# Side-chain changes in a minibinder against a Methanoregula DUF86 protein

The target was a DUF86 domain-containing protein from Methanoregula.

Target sequence: MREYRLLLEDILKAAEDIRNFTQGISMEHFVADEKTRSAVLYKFAVMGEATKLLPDQVRAQYPDIPWRSIAGLRDKVIHGYIGVDYELLWETIDKKIPVVIEGLHRILKDVP

Starting binder: MTRAEELRQQMIELGRQFVRDVKLVFDGVAEDLGLPSAGPDDLTEDERDELEFITTNARRLFARTQAAYEAELAAQ

Co-folded model of the target and the binder:
């Protein structure tokens, strides 16, 4: 059963939403903007949950995507009001979100 | 609870969260590899990045909370 395609699409959509919410603004703006931060945190929760639901063998087929970092980041984001440094989150978005988006586009070409 | 007491409690919770997060990384690695425990040499680059995020996050939040705590005490 190919139900994991929907999970992959959920991951991609969430990653694209994070990019769209953060493009064109500065780190300082992001850190100060509780509304944008809350939207980004929600999308990380969605993305990480979908990643955790993927079969292990699907994640193993595409080891260049940072699956564990995505899932682990969701756990830290759920504790987010006390447990996340938003400057660090911004840096992580800048570094990892493009990798996720490119990787998921590649994967979805291969999945029926 | 006073503001200073709240900030000190936050520092305690940050420490507990850090220990818990580090343990979860190594426990997850050990489970994936079928080992009774995992060490630094068992980590992939992605897992090392996750550990670095955990460490940096804890360090930055603790420093910020400690500064707020010291400022609160100085205002008394």
């Amino acid at each position: 059963m190919r139900e994991y395609r929907l999970l992959l699409e959920d991951i991609l959509k969430a990653a694209e939403d994070i990019r769209n919410f953060t493009q064109g603004i500065s780190m300082e703006h992001f850190v100060a903007d509780e509304k944008t931060r809350s939207a980004v945190l929600y999308k990380f929760a969605v993305m990480g949950e979908a990643t955790k639901l993927l079969p292990d063998q699907v994640r193993a087929q595409y080891p260049d995507i940072p699956w564990r970092s995505i899932a682990g980041l969701r756990d830290k984001v759920i504790h987010g009001y006390i447990g996340v440094d938003y400057e660090l989150l911004w840096e992580t978005i800048d570094k990892k979100i493009p990798v996720v988006i490119e990787g998921l586009h590649r994967i979805l070409k291969d999945v029926p | 609870m006073t503001r200073a007491e709240e900030l000190r409690q936050q520092m305690i919770e940050l420490g507990r969260q850090f220990v818990r997060d580090v343990k979860l990384v190594f426990d997850g690695v050990a489970e994936d590899l079928g080992l009774p425990s995992a060490g630094p040499d068992d980590l992939t680059e992605d897992e090392r990045d996750e550990l670095e995020f955990i460490t940096t996050n804890a360090r930055r939040l603790f420093a910020r909370t400690q500064a707020a705590y010291e400022a609160e005490l100085a205002a008394q």

All structures and binding changes described here came from computation, and none was measured.

## 1. p.Arg60His

The starting design served as the first template. Its Arg60, on helix 2, formed salt bridges with target Asp85 and Glu91. Histidine there made a poorer predicted binder, with no reliable pose. Shorter and mostly neutral, it probably could not span the two carboxylates.

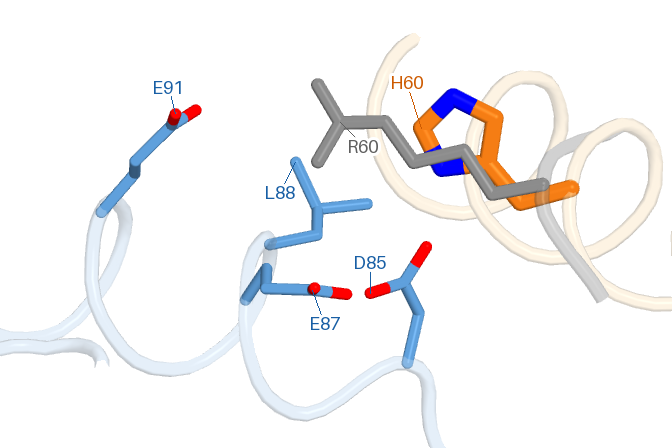
p.Arg60His near target Asp85 and Glu91, with the old side chain gray, the new one orange and target residues blue. Only one of the repeated predictions is pictured each time, with dashes for its possible hydrogen bonds; only those that persist from model to model count as bonds in the text.

## 2. p.Glu50Trp/p.Ile54Asp/p.Thr56Trp/p.Arg60Tyr

Along binder helix 2, Glu50 lay against target Arg68, Ile54 grazed Lys76, Thr56 touched Leu88 and Arg60 bridged the acidic pair. Predicted binding was weaker, and the binder could not be placed confidently. Losing the Arg60 charge may have been enough, although the other mutations could have contributed.

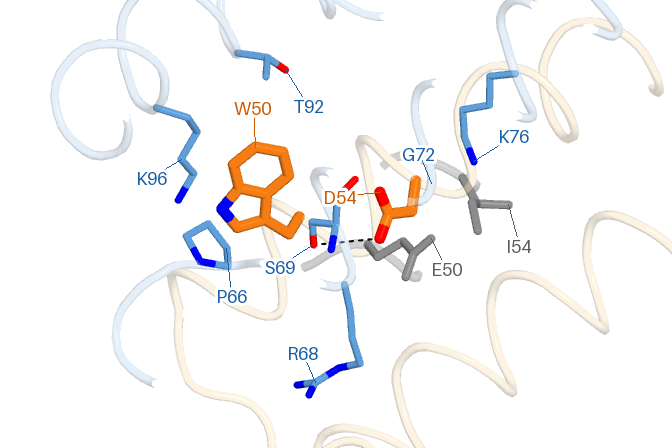
p.Glu50Trp/p.Ile54Asp near target Arg68, Ser69 and Lys76.

## 3. p.Asn57Met

Binder Asn57 hydrogen-bonded to the backbone of target Asp85, in a loop, and rested against Leu88. Methionine was predicted to destabilize the complex and gave no dependable structure. A thioether is a poor substitute for an amide, so the loop probably lost its polar partner.

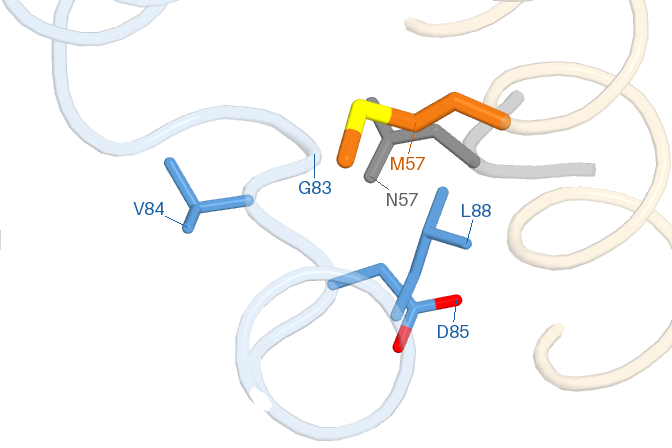
p.Asn57Met beside target Gly83, Val84, Asp85 and Leu88.

## 4. p.Leu14Val/p.Val29Lys/p.Asp46Gln/p.Glu50Asp

On binder helix 1, Leu14 and Val29 only brushed target Ile82 and Arg68, respectively. Binder Asp46 touched target Pro66 and hydrogen-bonded to Ser69 and the Arg68 backbone, while Glu50 leaned on Arg68. Predicted binding was about the same, and the template stayed.

Gln46 kept only the Pro66 contact, but Asp50 hydrogen-bonded to target Ser69 and paired with Lys96. Binder Val14 and Gln10 also packed against Ile82, so gains may have offset losses.

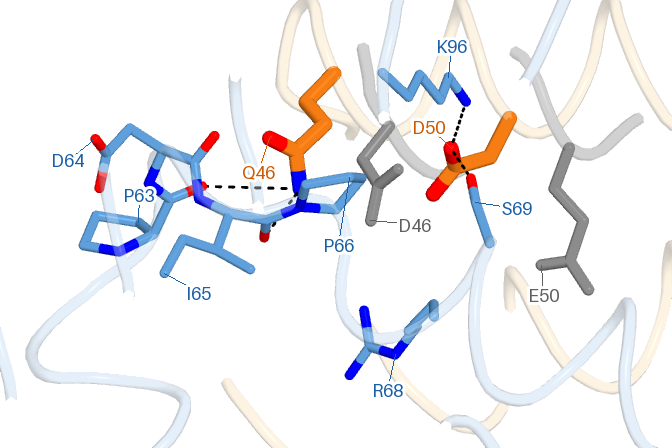
p.Asp46Gln/p.Glu50Asp near target Pro66, Arg68, Ser69 and Lys96.

## 5. p.Gln17Tyr/p.Asp32Tyr/p.Glu50Trp/p.Asn57Ile

Binder Gln17 skimmed target His79, Asp32 and Glu50 met target Arg68, and Asn57 held the loop backbone. This variant was inferior by the score, its placement uncertain. Removing the Asp32 salt bridge and the Asn57 amide while adding bulk plausibly accounted for that.

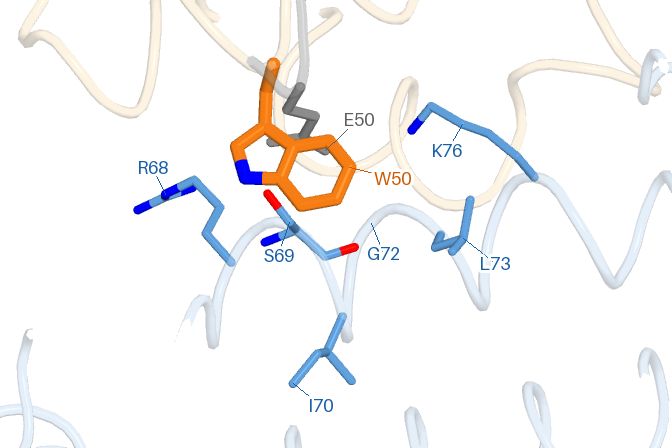
p.Glu50Trp laid onto the template's pose, near target Arg68, Gly72 and Lys76.

## 6. p.Glu31Asp/p.Glu45Ala/p.Asp46Glu/p.Asn57Gly

Binder Glu31 and Glu45 had no steady partners, whereas Asp46 and Asn57 both hydrogen-bonded to the target backbone. The result was a poorer predicted binder without a settled pose. The latter two positions were the likelier causes, since glutamate moves the carboxylate outward and glycine removes the amide while loosening a helix.

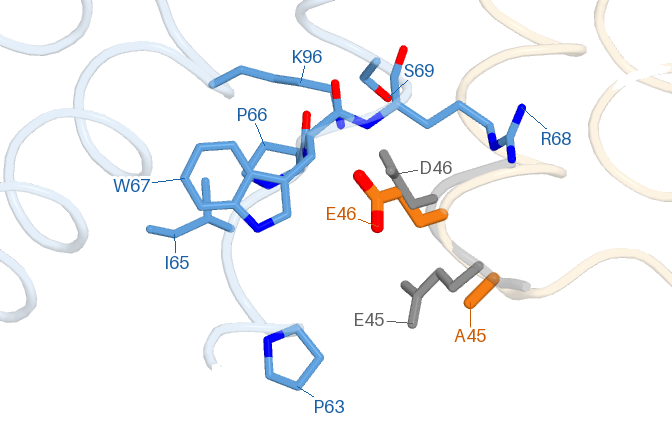
p.Glu45Ala/p.Asp46Glu laid onto the template's pose, near target Pro66, Arg68 and Ser69.

## 7. p.Gln17Glu/p.Asp49Trp/p.Ile54Trp/p.Leu61Arg

Binder Asp49 paired with target Lys95 and Lys96, and Leu61 touched Asp85. Gln17 and Ile54 scarcely reached target His79 and Lys76. Predicted binding weakened, leaving no trustworthy geometry. Lost lysine pairing or crowding by two tryptophans could have been responsible.

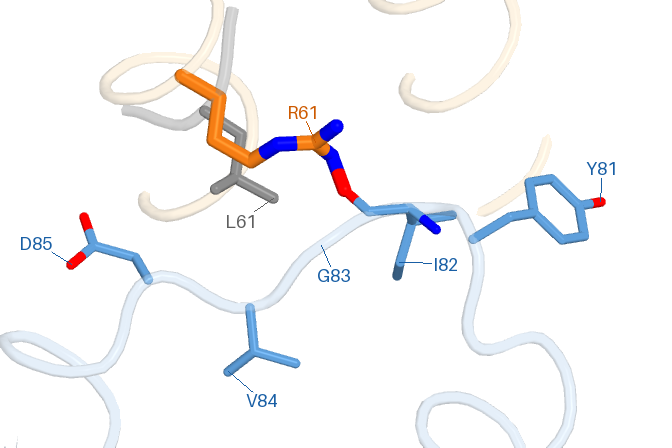
p.Leu61Arg beside the target loop from Tyr81 to Asp85.

## 8. p.Asp46Asn/p.Ile54Tyr/p.Thr56Leu/p.Arg60Lys

Binder Asp46 and Arg60 made polar contacts around target Ser69 and Asp85, respectively. Between them, Ile54 grazed target Lys76 and Thr56 met Leu88. Together the mutations were predicted to destabilize the complex, and no clear pose emerged. Lysine preserved the charge at position 60, so either arginine's forked shape mattered or the cost lay elsewhere.

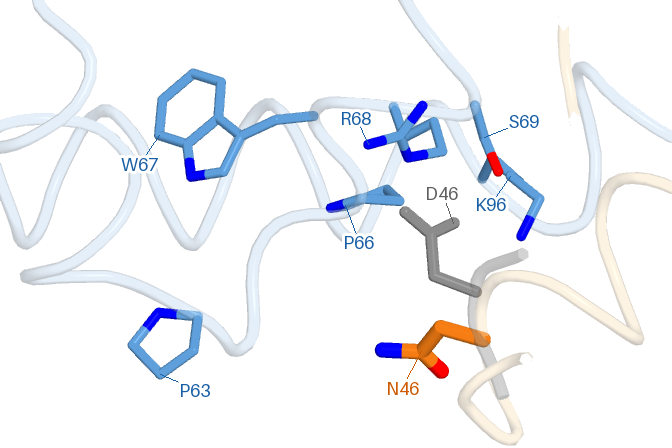
p.Asp46Asn laid onto the template's pose, near target Pro66, Arg68 and Ser69.

## 9. p.Asp32Glu/p.Glu45Ala/p.Asn57Ser/p.Leu61Arg

Binder Asp32 paired with target Arg68, Glu45 had no steady contact, and Asn57 and Leu61 both met target Asp85. The variant proved inferior by the score and could not be positioned reliably. Serine may have been too short to reach the loop backbone, though its effect was not isolated.

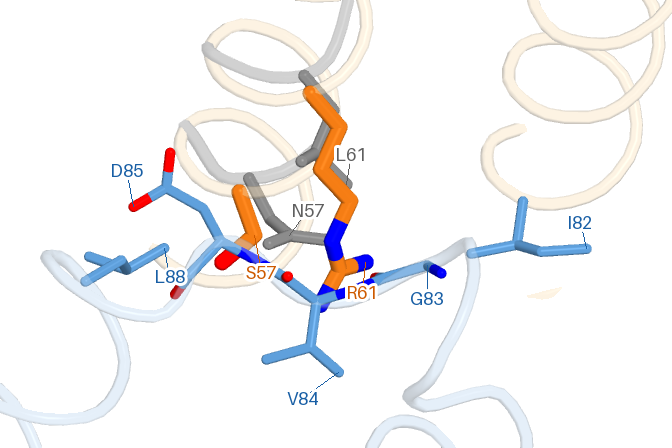
p.Asn57Ser/p.Leu61Arg laid onto the template's pose, near target Val84, Asp85 and Leu88.

## 10. p.Phe53Asp/p.Thr56Phe/p.Asn57Ser/p.Arg64Tyr

Binder Phe53 nestled among target Leu73, Lys76 and Leu88. Thr56 also touched Leu88, while Asn57 and Arg64 engaged target Asp85. Predicted binding was weaker, with no credible arrangement of the chains. A carboxylate between leucines was probably costly, as was losing the Arg64 salt bridge.

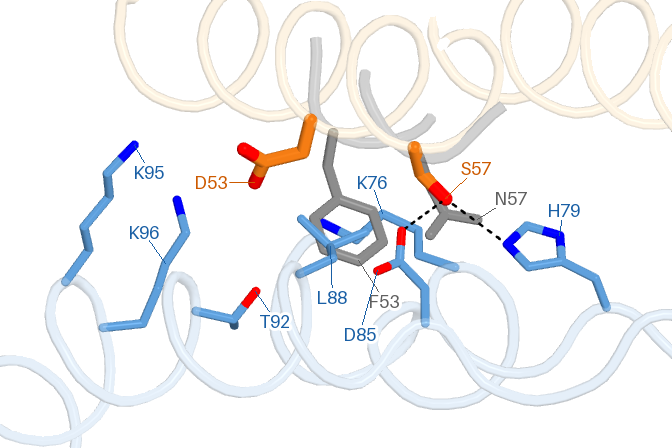
p.Phe53Asp/p.Asn57Ser near target Lys76, Asp85, Leu88 and Thr92.

## 11. p.Arg64His

Binder Arg64 supplied a second salt bridge to target Asp85, alongside Arg60. This mutation alone gave a poorer predicted binder whose pose was unresolved. As at position 60, histidine seemed to lack the necessary reach and charge.

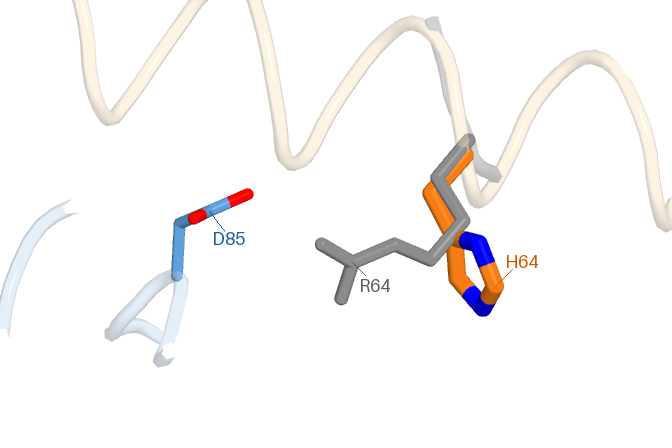
p.Arg64His laid onto the template's pose, with target Asp85.

## 12. p.Ile54Arg

Binder Ile54 made only glancing contact with target Lys76. Arginine left predicted binding essentially unchanged and was not kept. It found no steady partner, and the binder adopted a different pose, so the contacts did not explain the tie.

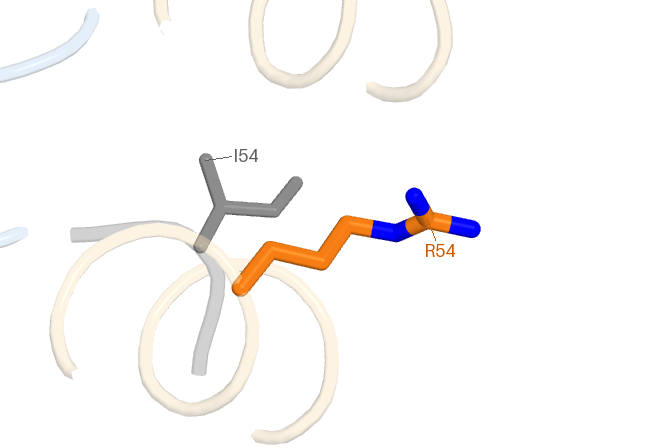
p.Ile54Arg, with the template laid onto the variant's pose and no target residue close enough to draw.

## 13. p.Gln17Arg/p.Asp32Glu/p.Glu47Asp/p.Asn57Ser

Binder Asp32 and Glu47 both paired with target Arg68, while Gln17 brushed His79 and Asn57 bonded to the Asp85 backbone. The combination was inferior by the score and yielded no convincing complex. Every variant lacking Asn57 had fared likewise, which made that loss the leading suspect.

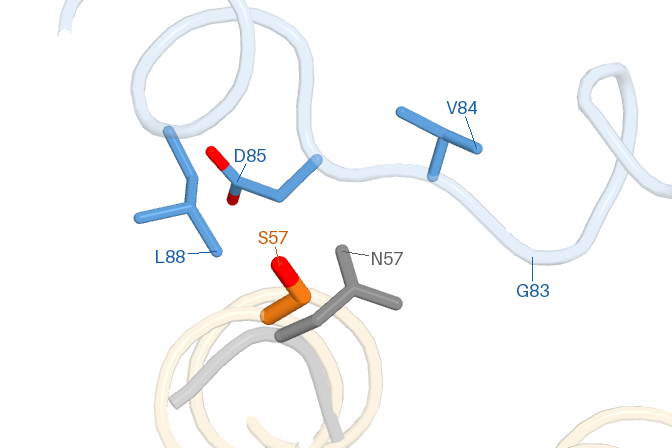
p.Asn57Ser laid onto the template's pose, near target Gly83, Asp85 and Leu88.

## 14. p.Gln17Arg/p.Asp32Glu/p.Thr56Glu/p.Asn57Gly

Binder Gln17 and Asp32, facing target His79 and Arg68, changed along with Thr56 and Asn57, which both touched target Leu88. Predicted binding was again weaker and the pose doubtful. Besides the missing amide, a new charge beside Leu88 may have hurt.

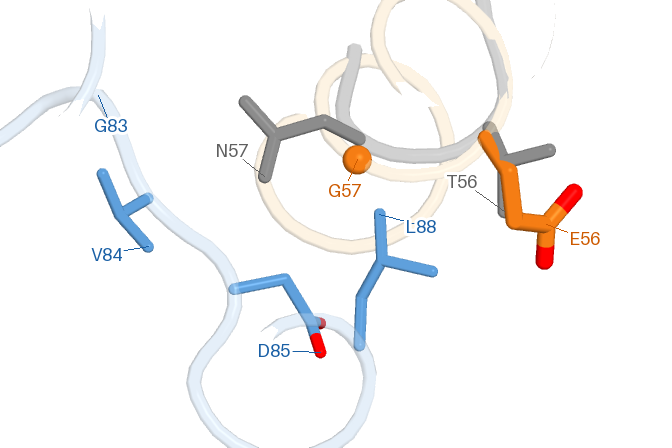
p.Thr56Glu/p.Asn57Gly laid onto the template's pose, near target Asp85 and Leu88.

## 15. p.Glu47Asp

Binder Glu47, on helix 2, lay along target Arg68 and formed a salt bridge with it. Shortening it by one methylene produced a far better predicted binder, which became the template.

Asp47 kept the salt bridge but lost the packing. On helix 1, binder Gln10 now touched target Ile82, and Gln17 packed against Gly83 and hydrogen-bonded to its backbone. The shorter acid may have let the binder settle against that loop, since the local contacts alone did not explain so large a gain.

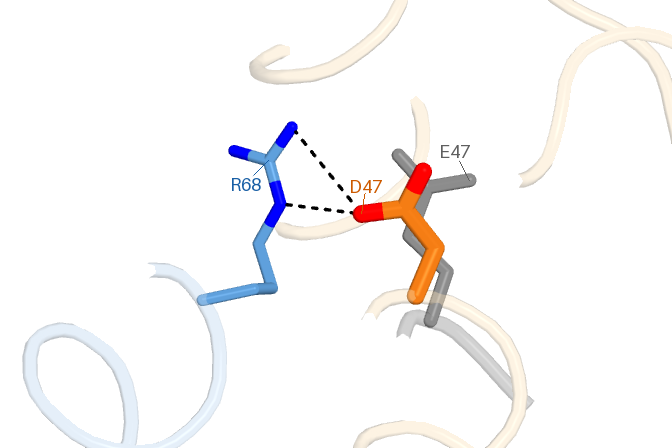
p.Glu47Asp beside target Arg68.

## 16. p.Arg60Glu

This mutation reversed the charge of binder Arg60, the partner of target Asp85 and Glu91. It was predicted to destabilize the complex severely relative to the new template, and no reliable pose remained. Repulsion among three carboxylates probably compounded the loss of both salt bridges.

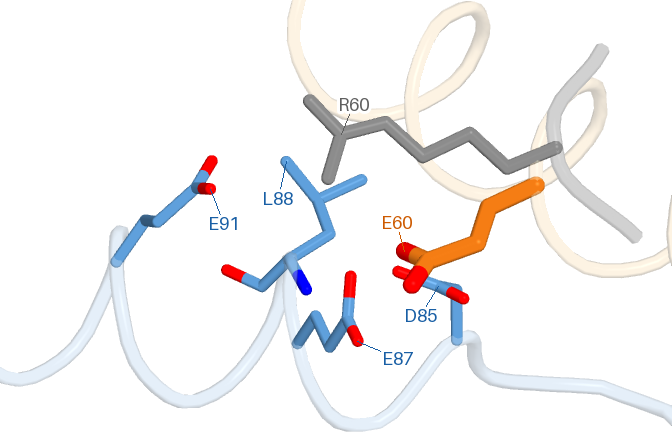
p.Arg60Glu laid onto the template's pose, near target Asp85, Glu87 and Glu91.

## 17. p.Glu50Leu

In this template, binder Glu50 touched target Arg68 and paired with Lys76. Leucine was about equal by the score, so the template stood. Leu50 spread across target Arg68, Ser69 and Gly72, but the salt bridge disappeared, as did hydrogen bonds from binder Gln17 and Arg20 to target Gly83 and His79. Added packing apparently balanced the polar losses.

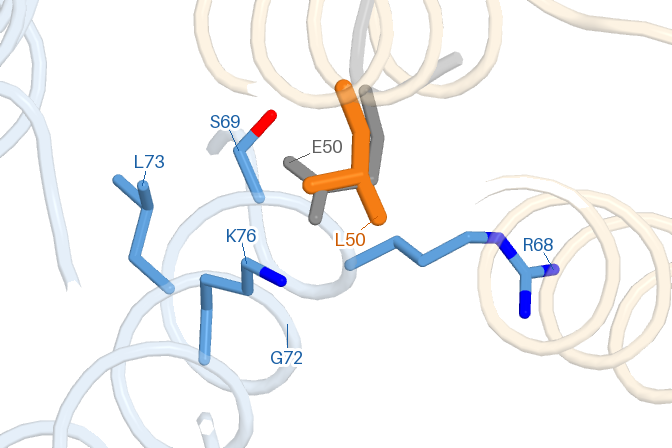
p.Glu50Leu near target Arg68, Ser69, Gly72 and Lys76.

## 18. p.Gln17Glu/p.Gly28Asp/p.Asp47Glu/p.Glu50Leu

Binder Gln17 bonded to the target Gly83 backbone. Gly28 grazed target Arg68, Asp47 paired with it, and Glu50 touched it while bridging to Lys76. Predicted binding was stronger, even with position 47 reverted, and all four mutations passed into the template.

Glu17 formed a salt bridge with target Lys76, packed against Gly80 and Tyr81, and hydrogen-bonded to the Tyr81 backbone. Leu50 covered the same patch as before, Glu47 regained its packing on Arg68, and Asp28 stayed peripheral. Glu17 plausibly took over the lysine that position 50 had released, but no variant isolated it, and it had not rescued variant 7.

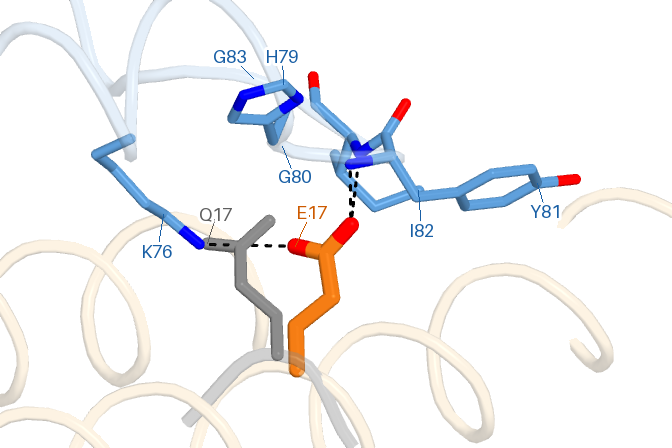
p.Gln17Glu near target Lys76, Gly80 and Tyr81.

## 19. p.Asp28Asn/p.Asp46Phe/p.Phe53Val/p.Asn57Ile

Binder Asp28 hardly touched target Arg68, but Asp46 hydrogen-bonded to the target backbone from Trp67 to Ser69. Phe53 sat against target Leu73, Leu88 and Thr92, and Asn57 bonded to the Gly83 and Asp85 backbone. This was a far poorer predicted binder, with no secure placement. Stripping two polar anchors while shrinking the central aromatic residue was the likely cause.

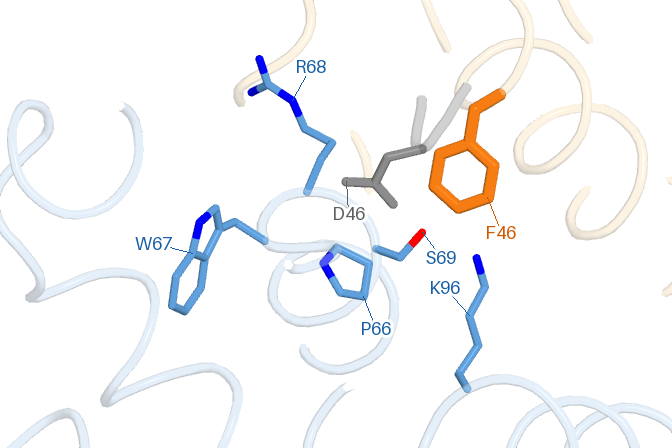
p.Asp46Phe laid onto the template's pose, near target Pro66, Trp67, Arg68 and Ser69.

## The best design and what the target favors

Variant 18 finished best, a far better predicted binder than the start, with a confidently modelled interface. Its net changes were p.Gln17Glu/p.Gly28Asp/p.Glu50Leu.

Final binder: MTRAEELRQQMIELGREFVRDVKLVFDDVAEDLGLPSAGPDDLTEDERDLLEFITTNARRLFARTQAAYEAELAAQ

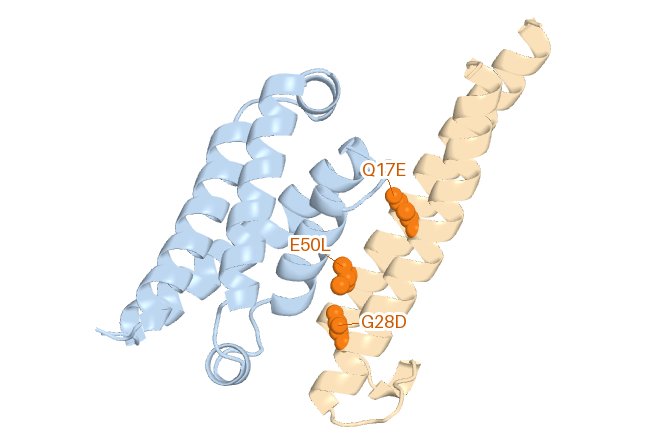
The final complex, with the target pale blue, the binder pale orange and side chains that differ from the start as orange spheres.

The predictions favored arginines at binder positions 60 and 64, facing the acidic patch around target Asp85, and asparagine at 57 to hold the loop backbone. Single mutations supported all three. Evidence for an aromatic Phe53 among the target's leucines and for Asp46 beside target Ser69 came only from contacts and combined mutations, and one variant tolerated Gln46.

The favored designs also offered acids to the target's basic residues: binder 32 and 47 to Arg68, and 49 to Lys96. Aspartate at 47 was much better in the starting background, yet the best design used glutamate, together with Leu50 over target Gly72 and Glu17 facing Lys76. The predictions argued against histidine at 60 or 64, against combinations that removed Phe53 or Asn57, and especially against an acid at 60.